# Mutations at the interface of a nanobody and a bacterial ABM domain

The starting design was a nanobody modelled against a bacterial ABM domain-containing protein.

Target sequence: MSIWVILKSQVKSEKYDDLMGFLEKNLPRVRSFPGCFGVSVQRSSDDRTMLFQERWLSRSHHESYLESISQNGVMEALAGFLEKPPEILYLEDVDI

Starting design: EVQLVESGGGLVQAGGSLRLSCVASGINRKRIYIAWYRQPPGNERDWVATIILGARWYADSVKGRFTVSRDNAKNTLYLQMNSLEPEDTATYYCWDNYEDIWGQGTLVTVSS

Predicted structure:
Amino acid sequence: MSIWVILKSQVKSEKYDDLMGFLEKNLPRVRSFPGCFGVSVQRSSDDRTMLFQERWLSRSHHESYLESISQNGVMEALAGFLEKPPEILYLEDVDI
Amino acid sequence: EVQLVESGGGLVQAGGSLRLSCVASGINRKRIYIAWYRQPPGNERDWVATIILGARWYADSVKGRFTVSRDNAKNTLYLQMNSLEPEDTATYYCWDNYEDIWGQGTLVTVSS
Repeated sequence: MSIWVILKSQVKSEKYDDLMGFLEKNLPRVRSFPGCFGVSVQRSSDDRTMLFQERWLSRSHHESYLESISQNGVMEALAGFLEKPPEILYLEDVDI
Repeated sequence: EVQLVESGGGLVQAGGSLRLSCVASGINRKRIYIAWYRQPPGNERDWVATIILGARWYADSVKGRFTVSRDNAKNTLYLQMNSLEPEDTATYYCWDNYEDIWGQGTLVTVSS
């Protein structure tokens, strides 16, 4: 069963616009990564919280993506925009 | 079952160093996202440091003084604490994101 992956990030003061430019370049790569069904992005009104709602074939596919970006420098670059590591949740649909 | 056990805490003089260890048991999958937190006496638990694969993250209050690392063969997370200050006094906890579990904590006391 496919899963939701939710990333909640706290964006460094005054880094929001730079992060947007970074994401415009990098989101197509995650959207095309094996097992990714989609990524949507939301922000809080003060631009300090950013939420990534992602649909993946499995947790293992998302973990493979994380390994890929840890090896090519993208994870380090992303870290430069964030106050702290993102919260990452792996969630299943509830049939109600 | 899955457990995290911290050790290495103790009493140290300001300016000193300690290395904390967190040994995980009952986990037979790769550990991707693991962290240290601390709880000063009478206060809430604060984030200290995190490892996500090769990326390391530090709270501003510990940057340059603390280093997080791990030994995958021993399933152990480390926190090297240098240039300790009295404000570093706390119970230190490790946390595993996948299992969403905490250790029992190890007390660090930094005397002036």

Numbering runs sequentially along each chain, without an antibody scheme. The binder's CDR2 lay against the target's helical residues L66, E67, S70, M75 and A79. Binder W47, T50 and W57 met the target loop around P85, while binder Y33 and N97 hydrogen-bonded to the backbone of target P86 and I88. All structures and binding effects described here were computed, not measured.

## 1. I32L and Y33F

The CDR1 mutations I32L and Y33F gave a far poorer predicted binder. I32 had rested on target E63, and Y33 had touched target P86 and I88. Phenylalanine lacks the hydroxyl for bonding to the P86 backbone, but no reliable pose emerged to show which mutation mattered.

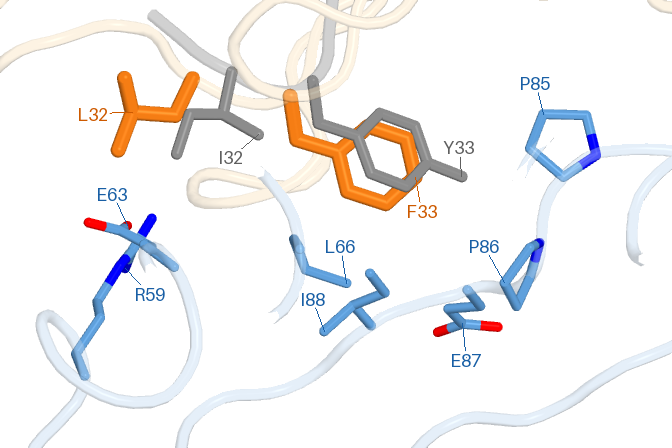
I32L and Y33F near target E63, P86 and I88, with old side chains gray, new ones orange and target residues blue. Throughout, dashed lines are the polar contacts of just the one model drawn; the description keeps to bonds found in a majority of the models.

## 2. I32H and Y33L

For I32H with Y33L, the predicted effect was strongly negative. Histidine brought polarity beside target E63, and leucine offered neither ring nor hydroxyl to target P86. The complex could not be modelled with confidence.

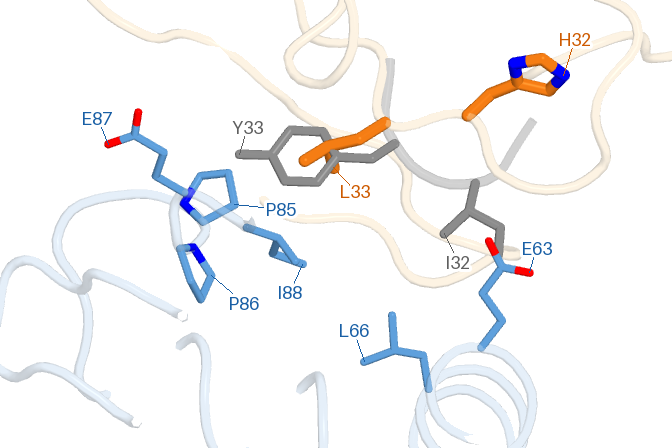
I32H and Y33L near target E63, P86 and I88.

## 3. Y33R and Y98G

Pairing Y33R with Y98G in CDR3 produced a poorer predicted binder. Arginine kept the hydrogen bond to target P86 but lost the packing on P86 and I88, and glycine scarcely reached target R59. Binder N97 also lost its bond to target I88. Removing the two rings probably left this region loosely filled.

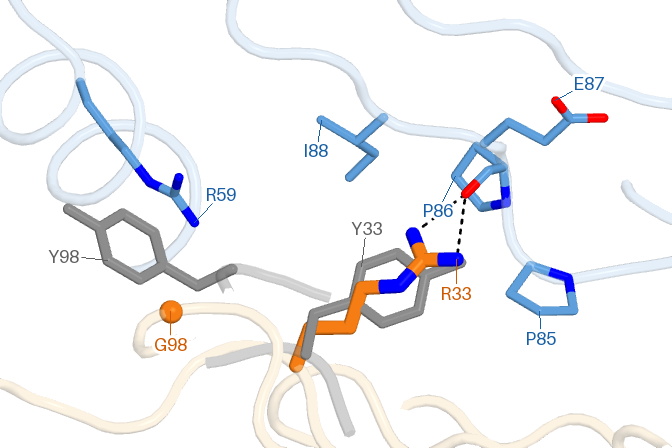
Y33R and Y98G near target R59, P86 and I88.

## 4. T50M and A55Y

In CDR2, T50M and A55Y had a negative predicted effect. Methionine still met target P85, and tyrosine extended its position's reach from target M75 to E76 and A79. However, binder I52 lost contact with M75, so the added bulk may have displaced existing packing.

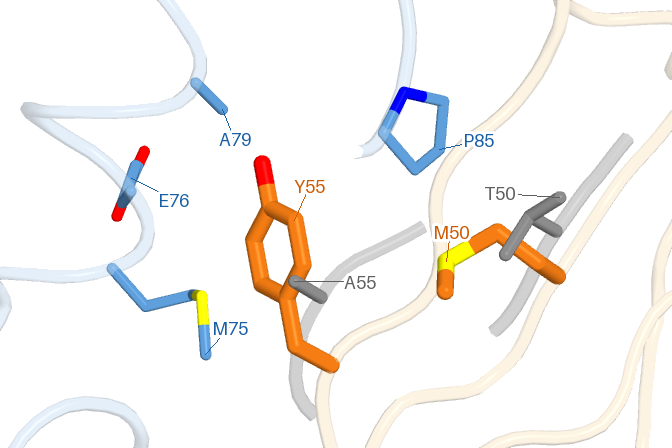
T50M and A55Y near target M75, E76, A79 and P85.

## 5. Y33F and Y98W

The design carrying Y33F and Y98W was a poorer predicted binder. Tryptophan stayed on target R59, bonded to it through its own backbone and reached target E63. Phenylalanine kept target I88 but lost P86, and binder I52 moved from target M75 to P86. These losses may have outweighed the gains.

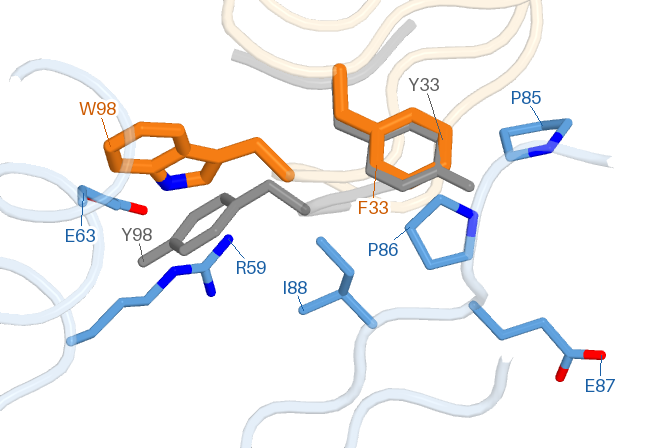
Y33F and Y98W near target R59, E63, P86 and I88.

## 6. Y33H and Y98F

Combining Y33H and Y98F had a negative predicted effect. F98 spread from target R59 onto I88 and Y90, but the shorter H33 lost target P86 and only grazed I88. The result was consistent with tyrosine's length and hydroxyl suiting position 33.

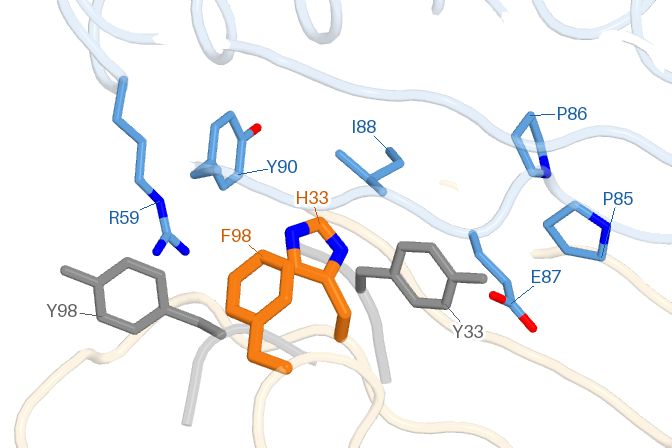
Y33H and Y98F near target R59, P86, I88 and Y90.

## 7. W57G and Y98F

W57G together with Y98F made a much poorer predicted binder, with no dependable pose. W57 had covered target A79, L82 and K84 to P86, a surface glycine cannot fill. Since Y98F had allowed a pose in design 6, the missing tryptophan was the likelier cause.

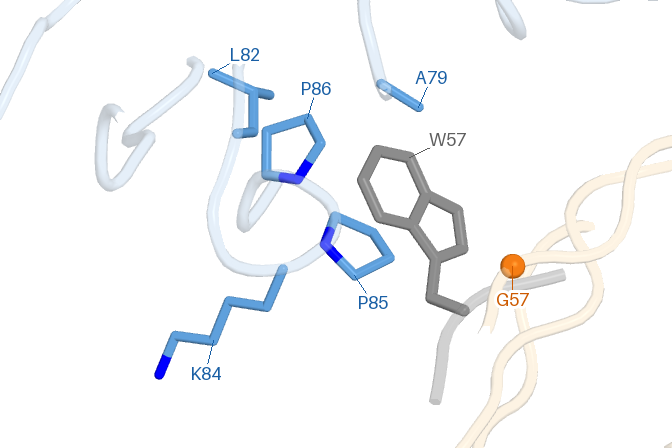
W57G near target A79, L82, K84, P85 and P86.

## 8. Y33E and T50Y

The predicted effect of Y33E and T50Y was large and negative, and the binder's placement became uncertain. Glutamate cannot normally donate a hydrogen bond to the backbone of target P86, and tyrosine may have crowded target P85, where threonine had fitted.

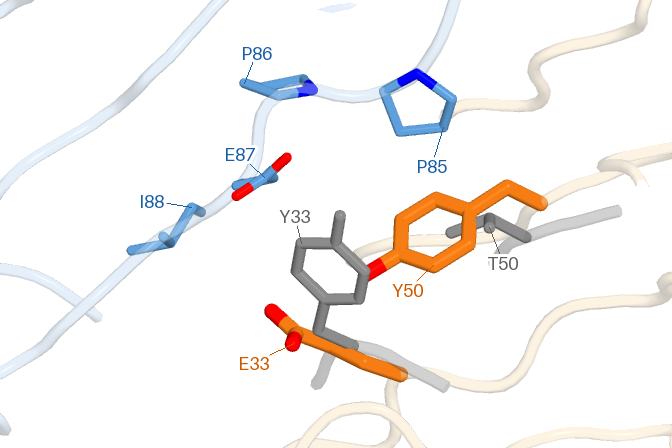
Y33E and T50Y near target P85, P86 and I88.

## 9. I32F and N97L

With I32F and N97L, the design was a far poorer predicted binder. Phenylalanine added bulk beside target E63, while leucine removed the amide suited to bonding with the backbone of target I88. Without a credible pose, the cause remained open.

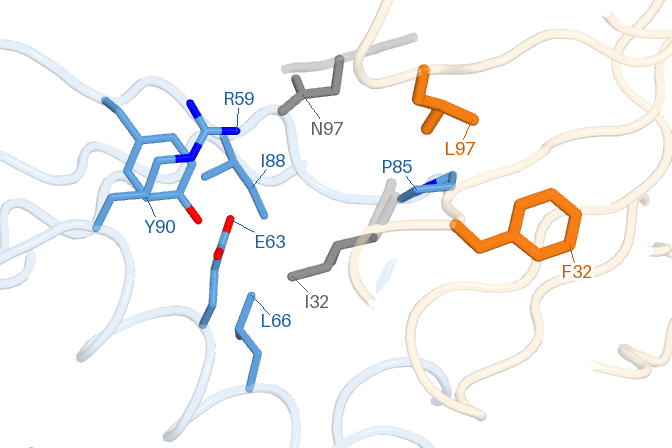
I32F and N97L near target E63 and I88.

## 10. N97A

N97A alone had a negative predicted effect. Asparagine had bonded to the backbone of target I88, whereas alanine made no lasting contact. This suggested that the target strand favored a polar side chain long enough to reach it.

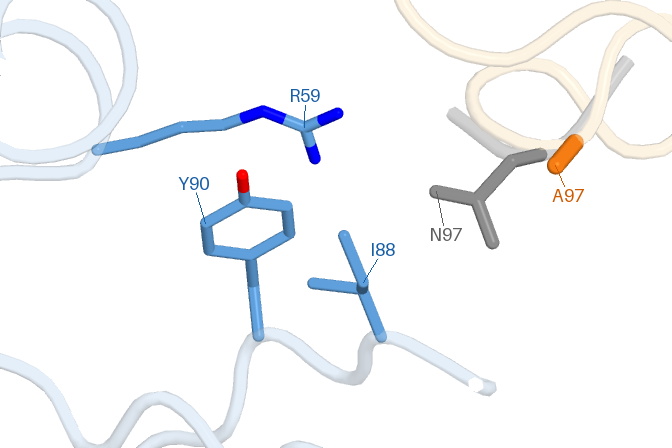
N97A near target R59, I88 and Y90.

## 11. I52L and G54S

I52L and G54S yielded a better predicted binder, which became the current lead. Leucine kept target M75 and added P86. Serine rested on target S70 and E76, where glycine had only brushed S70. Binder W57 gained hydrogen bonds to the backbone of target L82 and K84, although binder N97 lost its bond to target I88. A closer CDR2 fit probably compensated, but neither mutation could be credited alone.

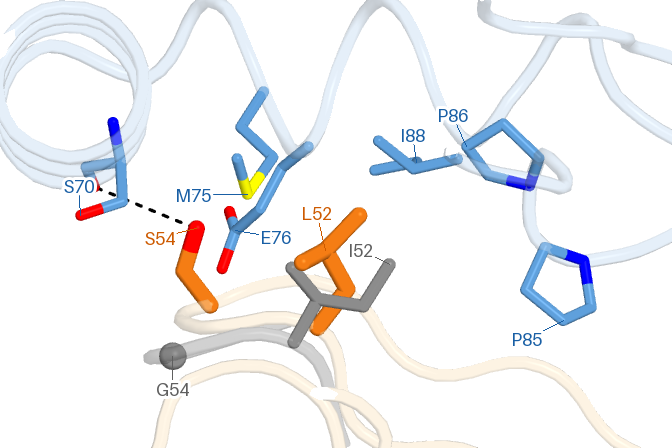
I52L and G54S near target S70, M75, E76 and P86.

## 12. N97H

Adding N97H had a positive predicted effect, and this design became the current lead. N97 had been left with only faint contact with target R59 and I88. Histidine restored the hydrogen bond to the I88 backbone and packed against target I88 and Y90. Its polar ring apparently served both purposes, where alanine had served neither.

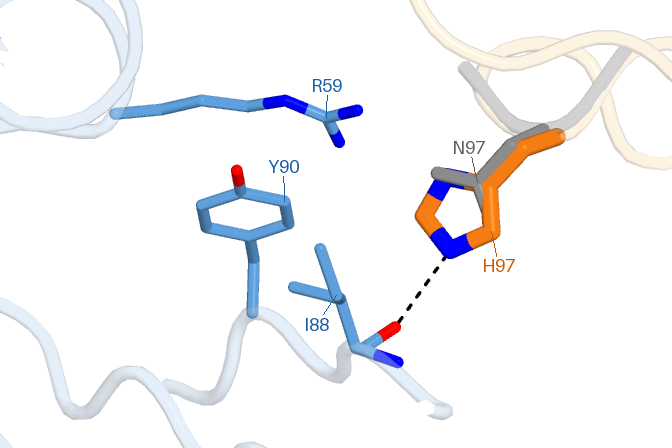
N97H near target R59, I88 and Y90.

## 13. Y33R and L53N

Y33R and L53N gave a much poorer predicted binder than the current lead. Arginine again bonded to target P86 but lost I88. Asparagine bonded to target S70 and kept M75, yet gave up leucine's packing on L66 and E67. Binder L52 also left target M75. A new salt bridge from binder R31 to target E63 did not appear to offset the lost nonpolar contact.

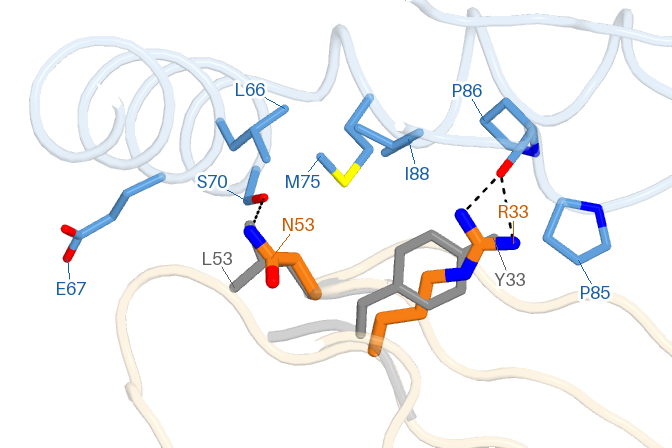
Y33R and L53N near target L66, E67, S70, P86 and I88.

## 14. I32S and Y98N

For I32S and Y98N, the predicted effect was sharply negative. Serine no longer held target E63, and asparagine traded packing on target R59 for a hydrogen bond. Binder L53 lost target E67, and binder H97 lost target Y90. Small polar groups seemed to be poor substitutes for side chains that had lain against these charged residues.

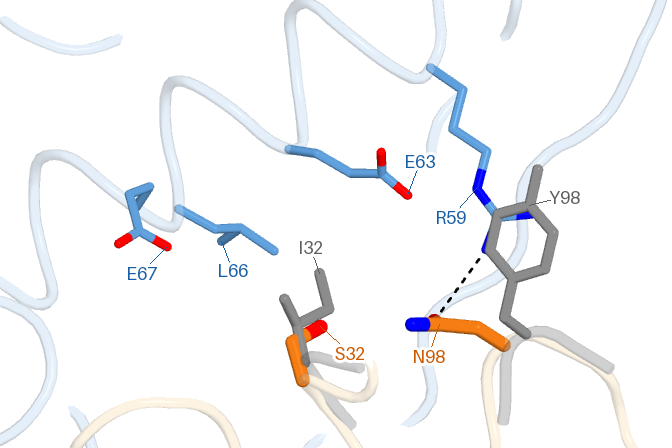
I32S and Y98N near target R59, E63 and E67.

## 15. S54Y and W57L

S54Y with W57L made a better predicted binder and became the current lead, in a shifted pose. Serine had touched target S70 and E76; tyrosine lay along target E67, S70 and Q71, hydrogen-bonding to E67 and, through its backbone, to S70. Leucine kept target A79 and P85 but exchanged L82, K84 and P86 for M75 and E76. Binder D60 gained a salt bridge with target K12, while binder L52 and L53 shed some contacts. The gain may have reflected this rearrangement as a whole.

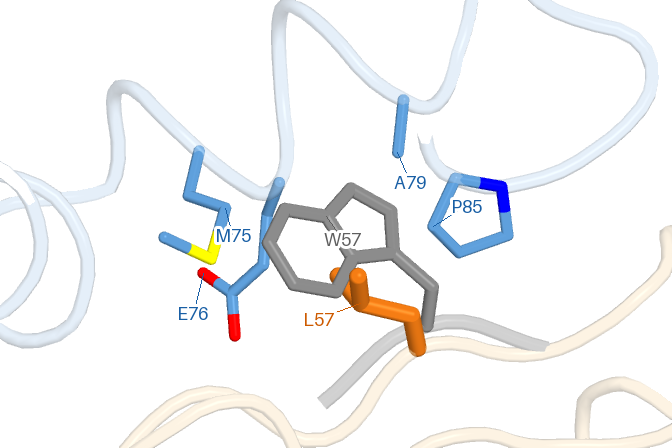
W57L near target M75, E76, A79 and P85, with the old binder laid onto the new pose.

## 16. L52N

The single mutation L52N gave a far poorer predicted binder that could not be placed reliably. Leucine, like isoleucine before it, had packed on target M75. A polar amide was probably ill suited to that hydrophobic contact.

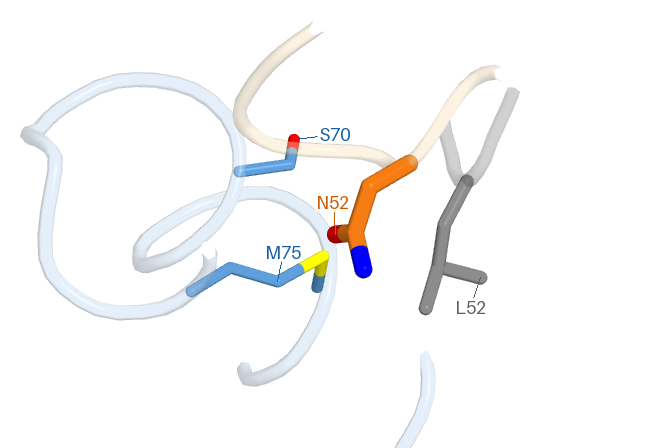
L52N near target S70 and M75, with the variant laid onto the earlier design's pose.

## What the predictions favored

Design 15 was the best overall, carrying I52L, G54Y, W57L and N97H relative to the start. It was a far better predicted binder than the starting design, with a confidently modelled interface.

Final design: EVQLVESGGGLVQAGGSLRLSCVASGINRKRIYIAWYRQPPGNERDWVATILLYARLYADSVKGRFTVSRDNAKNTLYLQMNSLEPEDTATYYCWDHYEDIWGQGTLVTVSS

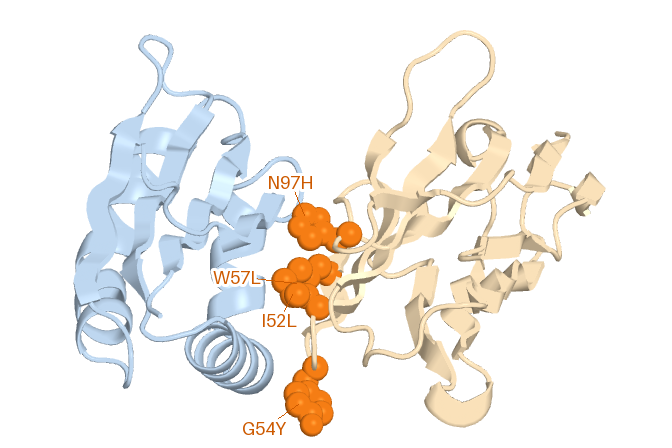
The final complex, with the target pale blue, the binder pale orange and side chains that differ from the start as orange spheres.

The predictions favored hydrophobic CDR2 side chains on the target's helical surface: L52 on M75, L53 on L66 and E67, and L57 across M75, A79 and P85. Beside them, binder Y54 offered a ring and a hydrogen bond to target E67. Along the target's loop and strand, they favored side chains that both packed and bonded to backbone: binder Y33 at P85 and P86, and binder H97 at I88.

The predictions argued most directly against asparagine at binder position 52 and alanine at 97. Evidence from paired mutations was less certain, but supported keeping binder I32, Y33, T50, L53, A55 and Y98, and avoiding glycine at 57. Extra bulk or a new hydrogen bond was no assurance of a better predicted binder when existing packing was lost.